# A nanobody against a bacterial translation initiation inhibitor

A glutamate on a helix of this bacterial translation initiation inhibitor offered a binder two things: a charged tip for hydrogen bonding and a short carbon stem to lean on. Near it lay a hydrophobic patch and a loop carrying a lysine. The binder was a 115-residue nanobody. The structures and binding outcomes described here were all predicted by computer, and none was measured.

Target sequence: MVVAGTTGSGDDIAAQTRDALRRIEIALGQAGATLADVVRTRIYVTDISRWREVGEVHAQAFGKIRPVTSMVEVTALIAPGLLVEIEADAYVGSAVADRNSGAGPKDPSPAGG

Starting nanobody: QVQLVESGGALVQPGGSLRLSCAASGFTDIIYAARWYRQAPGKEREWVAGMLYLSDVTSYEDSVKGRFTISRDDARNTVYLQMNSLKPEDTAVYYCNVVSRRQYWGQGTQVTVSS

Computed backbone of the complex, before any changes:
């Protein structure tokens, strides 16, 4: 599953990164996935010198999942005021596995995560 | 060691209310989602409600919409299912499911709705 480039609202790059990841989570949920299923992110920024602010928010969201990640600077994003855009690739089932004891659910509900 | 402990299941009359709790402990990584499932005798376990942790988006199976509410208390590391207007059809073992790096399951709590 691929989530197209996603931007977020916010006054600074960290806020925009948080909101973009929240929107990515919602899109994944509609397909029965969660952030735990993300295997790759690509991050586009207008100012690469701000990489730490973006990276810290990204790390807070993914913890030990640690998708393969690249971040690159671009001249501009589609609308004024946008500082960051994020794409995500998810592999459904990479983190959502039944327990060995059996009885696991088969519900792919996107909103149920 | 990760543990999920459900509680709050009881015998209740039709039209009554219950609040189920799922106390989570031992998590060393981020929780991404919490869900409630139920299993009636002789049936497959079915999804009832879910919550995505980053966005706080909640969702519900059609037969429980408007009657059940999933919520959480981060300070207590606990997920709740408030169940109102209970019907005999709601009789089941209710399971908590939490998604982190893996999926985790509780042992379940019995809810029985009968006169």
């Amino acid at each position: 599953m691929v989530v197209a480039g996603t931007t977020g609202s916010g006054d600074d790059i960290a806020a925009q990164t948080r909101d973009a990841l929240r929107r990515i989570e919602i899109a994944l949920g509609q397909a029965g996935a969660t952030l735990a299923d993300v295997v790759r992110t690509r991050i586009y920024v207008t100012d690469i010198s701000r990489w730490r602010e973006v990276g810290e928010v990204h790390a807070q969201a993914f913890g030990k999942i640690r998708p393969v990640t690249s971040m690159v600077e671009v001249t501009a994003l589609i609308a004024p005021g946008l500082l960051v855009e994020i794409e995500a690739d998810a592999y459904v089932g990479s983190a959502v596995a039944d327990r060995n004891s059996g009885a696991g659910p088969k519900d792919p509900s996107p909103a149920g995560g | 060691q990760v543990q999920l402990v459900e509680s709050g299941g009881a015998l209740v009359q039709p039209g009554g209310s219950l609040r189920l709790s799922c106390a989570a402990s031992g998590f060393t990584d981020i929780i991404y989602a919490a869900r409630w499932y139920r299993q009636a005798p002789g049936k497959e376990r079915e999804w009832v409600a879910g919550m995505l942790y980053l966005s706080d988006v909640t969702s519900y199976e059609d037969s429980v919409k408007g009657r059940f509410t999933i919520s959480r208390d981060d300070a207590r590391n606990t997920v709740y299912l408030q169940m109102n207007s209970l019907k005999p059809e709601d009789t089941a073992v209710y399971y908590c499911n939490v998604v982190s790096r893996r999926q985790y399951w509780g042992q379940g709590t019995q809810v029985t709705v009968s006169s």

Numbering runs sequentially along each chain, without an antibody scheme. In the starting model, the nanobody's CDR2 loop lay against that glutamate, target Glu25, and its helical neighbors. CDR1 reached the patch formed by target Leu35, Ala36, Phe62 and Ile65, while CDR1 and CDR3 both touched target Lys64.

Swapped residues always belong to the binder, and their contact partners to the target. Each variant was built on the best design so far and compared with it, and its swaps were discarded unless predicted binding improved.

## Variant 1: Leu52Met + Arg101Gly

Leu52 in CDR2 rested against target Glu25, and Arg101 in CDR3 against Lys64 and Ile65. The variant was predicted to bind much more weakly. No reliable pose emerged, so its contacts were unknown. Glycine has no side chain to replace arginine's long stem, and methionine is floppier than leucine, so either swap could have loosened the fit.

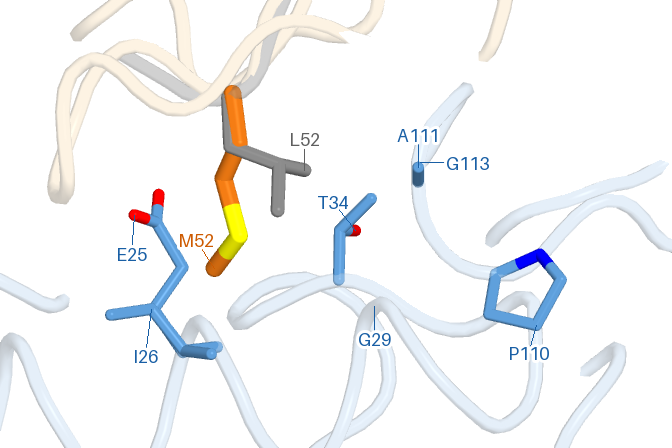
Leu52Met, overlaid on the earlier pose near target Glu25, Ile26 and Gly29, with the old side chain gray, the new one orange and target residues blue. The close-ups each come from a single predicted structure, whose polar contacts are dashed; the text counts only contacts that most of the models share.

## Variant 2: Tyr32Thr + Arg35Phe + Ser55Ala

In CDR1, Tyr32 covered the hydrophobic patch and hydrogen-bonded to the backbone of target Ala61 and Phe62, while Arg35 bonded to the Gly112 backbone. Ser55 in CDR2 bonded to Glu25 and touched Ile26. Predicted binding was far weaker, and the complex could not be modelled with confidence. Losing a ring, a charged donor and a hydroxyl together left several possible causes.

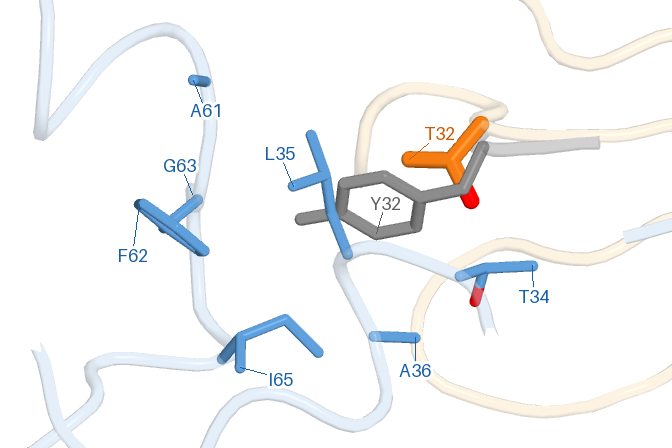
Tyr32Thr, overlaid on the earlier pose beside target Leu35, Ala36, Phe62 and Ile65.

## Variant 3: Asp29Tyr + Tyr53Phe + Leu54Lys

Asp29 in CDR1 touched target Lys64 and hydrogen-bonded to its backbone. In CDR2, Tyr53 only grazed Glu25, whereas Leu54 nestled among Leu21, Arg22, Glu25 and Leu35, its backbone bonding to Glu25. This combination was expected to bind much more weakly, and its placement was uncertain. Lysine probably suited that spot poorly, bringing positive charge close to two leucines and an arginine, though losing Asp29 may also have mattered.

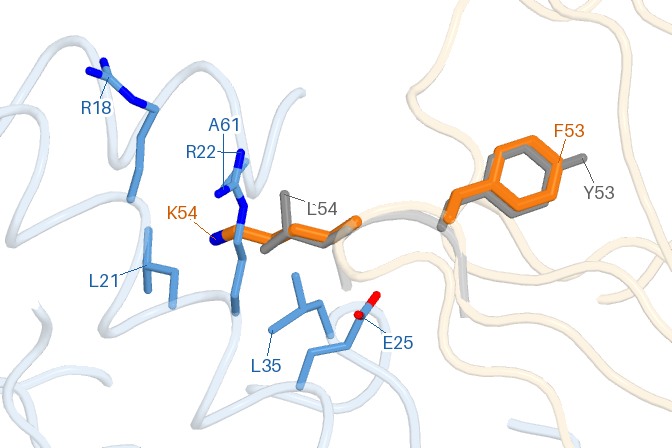
Leu54Lys and Tyr53Phe, overlaid on the earlier pose near target Leu21, Arg22, Glu25 and Leu35.

## Variant 4: Tyr53Glu + Ser55Asp

Both CDR2 residues met target Glu25, Tyr53 lightly and Ser55 through backbone and side-chain hydrogen bonds. The prediction was for far weaker binding, with no trustworthy pose. Two new carboxylates beside a glutamate would be expected to repel it, and aspartate cannot normally donate a hydrogen bond as serine's hydroxyl does.

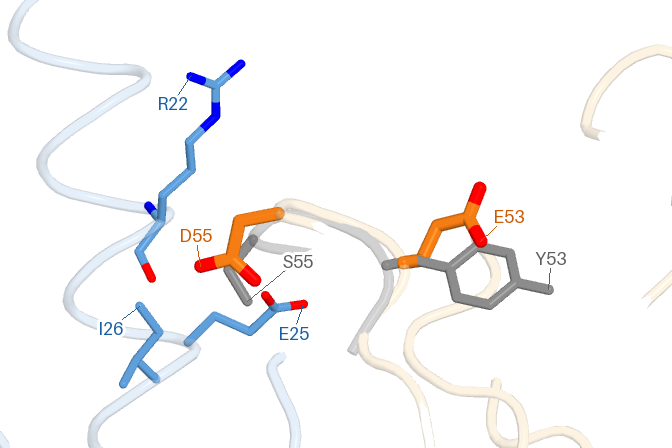
Ser55Asp and Tyr53Glu, overlaid on the earlier pose near target Arg22, Glu25 and Ile26.

## Variant 5: Tyr32Met + Ala33Ser

Tyr32 lay across the hydrophobic patch, and its CDR1 neighbor Ala33 brushed target Thr34 and Gly112. The pair was predicted to bind much more weakly and gave no dependable model. Methionine is hydrophobic but neither flat nor rigid, which suggested that the patch needed shape as well as a nonpolar surface. A cost from Ala33Ser could not be excluded.

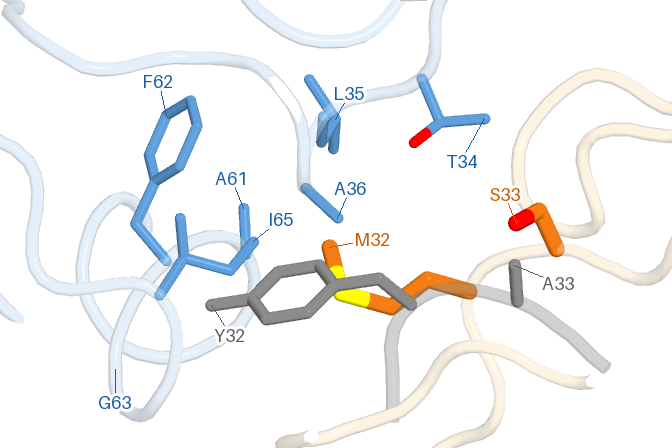
Tyr32Met and Ala33Ser near target Thr34, Leu35, Ala36, Phe62 and Ile65.

## Variant 6: Ser55Val + Gln103Phe + Tyr104Thr

Ser55 hydrogen-bonded to target Glu25. In CDR3, Gln103 skimmed Val96 and Ala97, and Tyr104 had no lasting partner. Computed binding was far weaker, and the binder's position was unresolved. Valine's lack of a hydroxyl for Glu25 was the simplest explanation, although the other swaps could have reshaped CDR3.

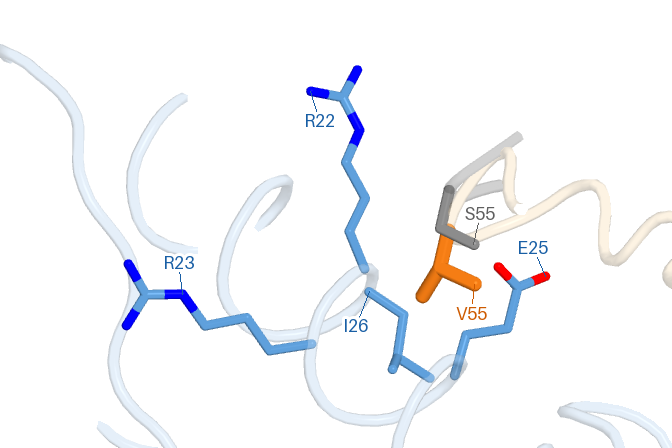
Ser55Val, overlaid on the earlier pose beside target Arg22, Glu25 and Ile26.

## Variant 7: Tyr32Gly + Val99Leu + Gln103Asp

Tyr32 filled the hydrophobic patch, Val99 in CDR3 leaned on target Thr34, and Gln103 made only glancing contact with Val96 and Ala97. This variant was predicted to bind far more weakly, without a credible pose. Glycine would leave the patch bare and make CDR1 more flexible, a likely cost whatever the other swaps did.

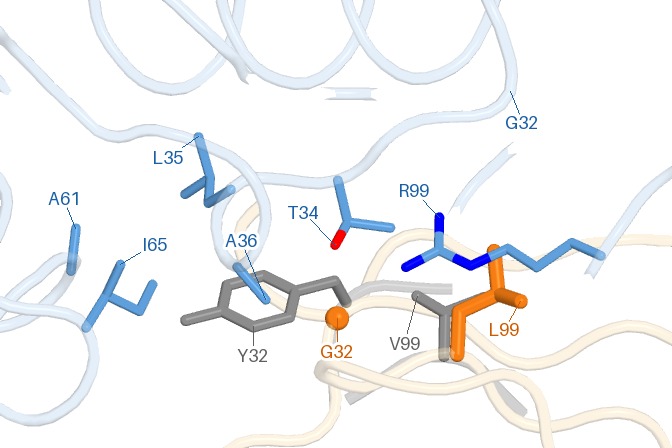
Tyr32Gly and Val99Leu near target Thr34, Leu35, Ala36 and Ile65.

## Variant 8: Tyr32Ile + Tyr53Leu + Ser59Asn

Tyr32 sat on the patch, Tyr53 grazed target Glu25, and Ser59 in CDR2 had no stable contact. Much weaker binding was predicted, and no convincing complex formed. With threonine, methionine, glycine and now isoleucine, every ringless residue at position 32 had accompanied a large loss, though always alongside other swaps.

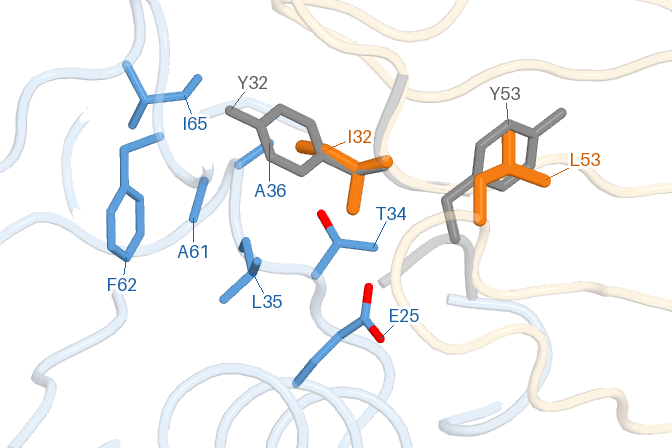
Tyr32Ile and Tyr53Leu, overlaid on the earlier pose near target Glu25, Leu35, Phe62 and Ile65.

## Variant 9: Asp29Glu + Tyr53Phe

Asp29 held the backbone of target Lys64, while Tyr53 lay at the edge of Glu25. The variant was predicted to bind more weakly. The pose shifted, and Glu29 found no consistent partner, whereas Phe53 grazed Glu25 as before. Because glutamate preserved the charge, its extra length may have spoiled the geometry of the Lys64 contact.

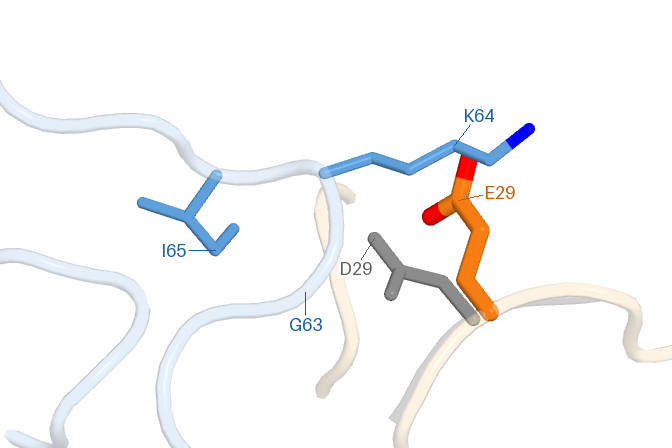
Asp29Glu beside target Gly63, Lys64 and Ile65.

## Variant 10: Leu52Arg + Arg101Gln

Leu52 pressed on target Glu25, and Arg101 spanned Lys64 and Ile65. Predicted binding was weaker. Arg52 still touched Glu25, also reached target Gly29 and hydrogen-bonded to the backbone of target Ala33, while Gln101 kept Lys64 but lost Ile65. That loss, or the cost of confining a charged arginine, may have outweighed the gains. Extra contacts did not guarantee a better design.

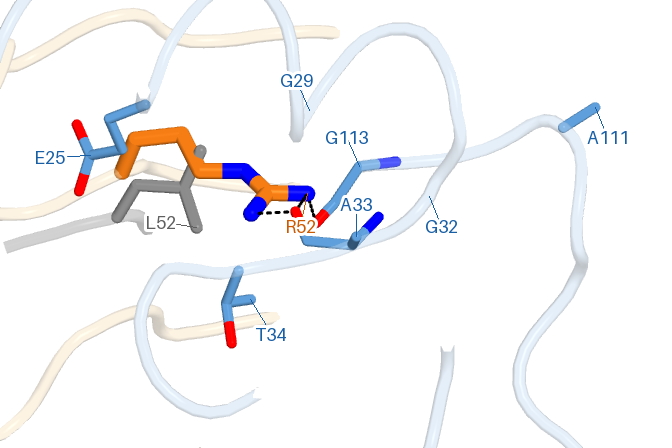
Leu52Arg near target Glu25, Gly29 and Ala33.

## Variant 11: Arg35Asn + Leu54Arg

Arg35 bonded to the backbone of target Gly112, and Leu54 sat among Leu21, Arg22, Glu25 and Leu35. The result was predicted to bind much more weakly and could not be placed reliably. Like lysine, arginine would bring a long, charged side chain into a largely nonpolar niche. Asparagine may also have been too short to reach Gly112.

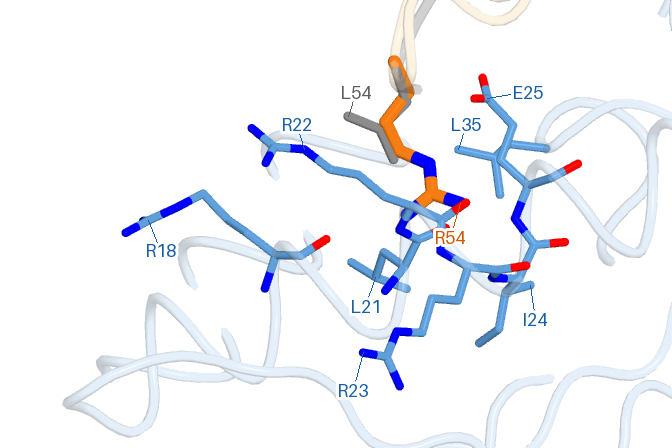
Leu54Arg, overlaid on the earlier pose among target Leu21, Arg22, Glu25 and Leu35.

## Variant 12: Asp29Gln + Leu54Lys

Asp29 gripped target Lys64, and Leu54 occupied the niche between Leu21 and Leu35. Binding was computed to be far weaker, with no well-defined pose. This echoed variant 3, but both variants changed positions 29 and 54 together, so the lysine's cost could not be separated from the loss of aspartate.

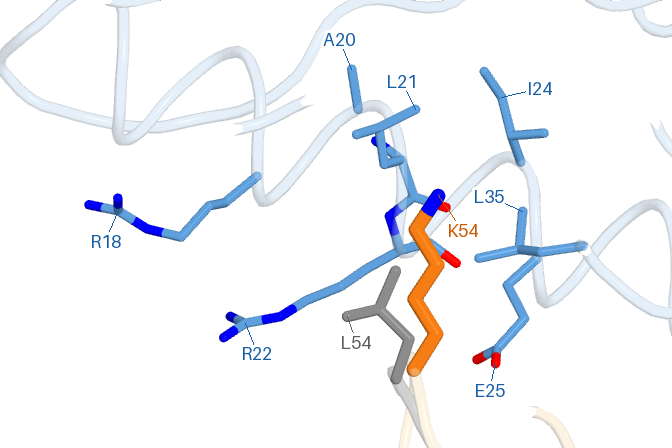
Leu54Lys, overlaid on the earlier pose among target Leu21, Arg22, Glu25 and Leu35.

## Variant 13: Ile30Thr + Val57Ala + Gln103Ser

Ile30 in CDR1 brushed target Gln60 through Gly63, Val57 in CDR2 rested on Ile26, and Gln103 skimmed Val96 and Ala97. This variant was predicted to bind much more tightly and became the best design so far.

The new residues made only faint contacts: Thr30 with target Ala61 and Gly63, Ala57 with Ile26, and Ser103 with Val96. The pose shifted, bringing binder Ser55 against Arg22, while binder Tyr32 lost its bond to Ala61 and framework Trp105 left Pro105. Smaller side chains at the rim may have let the nanobody settle better, but the contacts did not clearly explain the gain or single out one swap.

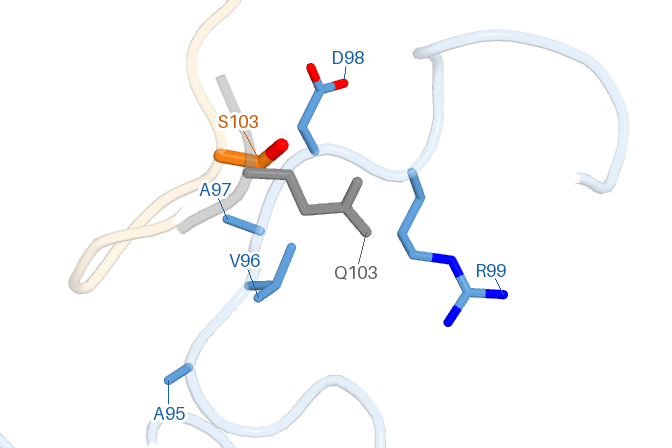
Gln103Ser near target Val96 and Ala97.

## Variant 14: Tyr32His + Ser103Asp

Tyr32 still covered the patch and bonded to the backbone of target Phe62, while Ser103 just reached Val96. The pair was predicted to bind more tightly, and both swaps were carried forward.

His32 touched the same four patch residues without that hydrogen bond, and Asp103 had no regular partner. The pose moved again: binder Asp29 traded a salt bridge with Lys64 for a bond to its backbone, and binder Trp105 regained Pro105. A flat ring thus seemed more important at position 32 than tyrosine's hydroxyl, although the gain could not be assigned to either swap.

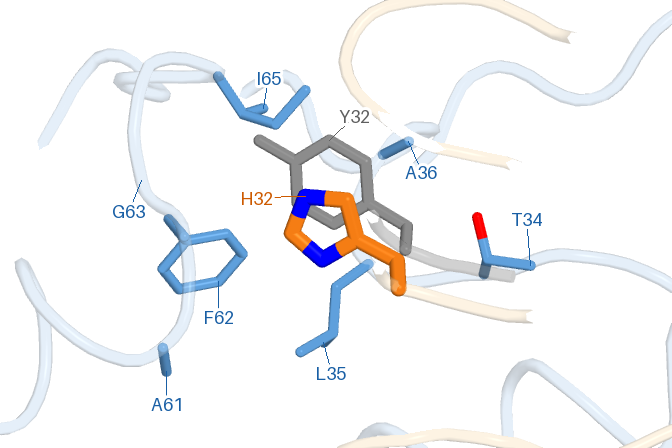
Tyr32His beside target Leu35, Ala36, Phe62 and Ile65.

## Variant 15: Asp29Glu + Leu54Trp + Ser55Ala

Asp29 now touched target Gly63 and Lys64, Leu54 lay against Leu21, Arg22 and Leu35, and Ser55 bonded to Glu25 between Arg22 and Ile26. The variant was expected to bind far more weakly, and no secure pose was found. Tryptophan may have overfilled the niche, alanine lacked the hydroxyl, and Glu29 had already accompanied a loss.

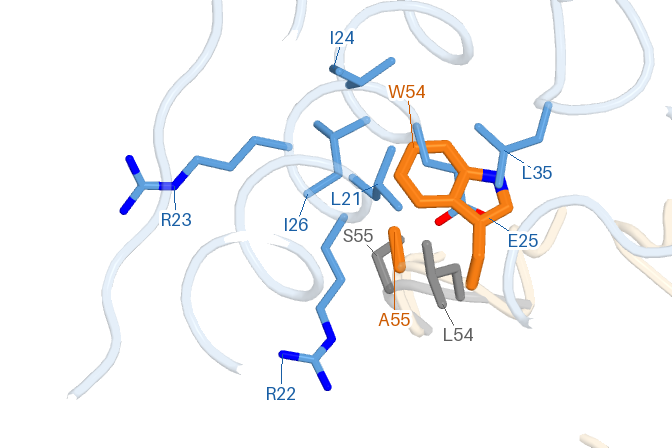
Leu54Trp and Ser55Ala, overlaid on the earlier pose near target Leu21, Arg22, Glu25 and Leu35.

## Variant 16: Leu54Ile + Asp103Leu

Leu54 fitted against target Leu21, Arg22 and Leu35, while Asp103 had no persistent contact. Predicted binding was much weaker, and the arrangement was uncertain. Isoleucine matches leucine's size but branches nearer the backbone, so the niche may be selective for shape. Alternatively, a hydrophobic residue at position 103 may have disturbed CDR3.

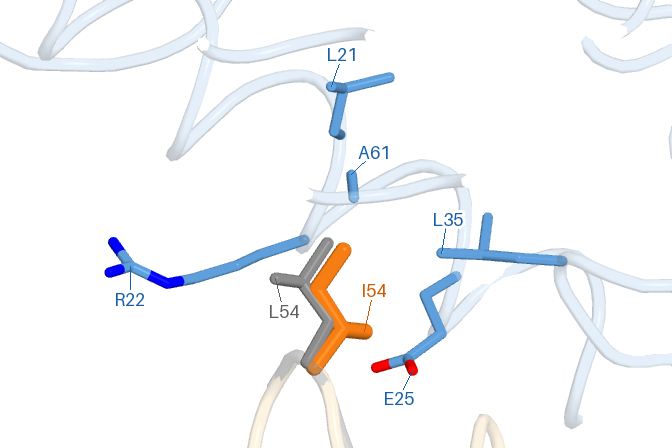
Leu54Ile, overlaid on the earlier pose among target Leu21, Arg22, Glu25 and Leu35.

## Variant 17: Leu52Val + Ser55Glu

Leu52 leaned on target Glu25, and Ser55 hydrogen-bonded to it. The pair was predicted to bind far more weakly, with no reliable complex. Valine may have fallen short of Glu25, while the new glutamate would set like charges together in place of a hydrogen bond.

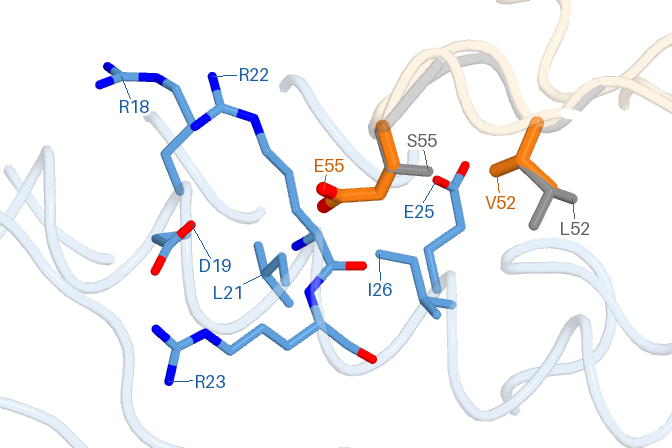
Leu52Val and Ser55Glu, overlaid on the earlier pose near target Arg22, Glu25 and Ile26.

## The final design

Variant 14 was the best overall, differing from the start by Ile30Thr + Tyr32His + Val57Ala + Gln103Asp. It was predicted to bind much more tightly than the starting nanobody, and its interface was modelled with confidence.

Final nanobody: QVQLVESGGALVQPGGSLRLSCAASGFTDTIHAARWYRQAPGKEREWVAGMLYLSDATSYEDSVKGRFTISRDDARNTVYLQMNSLKPEDTAVYYCNVVSRRDYWGQGTQVTVSS

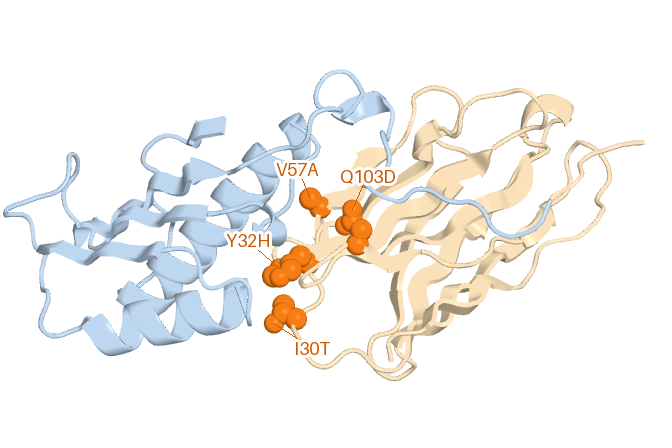
The whole final complex, with the target pale blue, the binder pale orange and side chains that differ from the start as orange spheres.

## What this target wants from a binder

Because every variant combined swaps, the preferences at single positions remained inferences.

Around target Glu25, the predictions favored a closely fitted CDR2. Binder Leu52 leaned on the glutamate, Ser55 offered a small hydroxyl, and the backbone of residues 53 to 55 added hydrogen bonds. Leu54 filled the niche formed by target Leu21, Arg22 and Leu35.

On the patch of target Leu35, Ala36, Phe62 and Ile65, they favored a flat ring at binder position 32, histidine or tyrosine. At target Lys64, they favored the short Asp29 and the long Arg101. Framework Arg45, Trp47 and Trp105 added contacts with target Asn100, Gly104 and Pro105. The predicted gains came with smaller residues at binder positions 30 and 57 and a small polar one at 103.

The predictions argued against acidic residues facing target Glu25, loss of the hydroxyl at binder position 55, longer residues at 29, ringless residues at 32, and charge, extra bulk or altered branching at 54.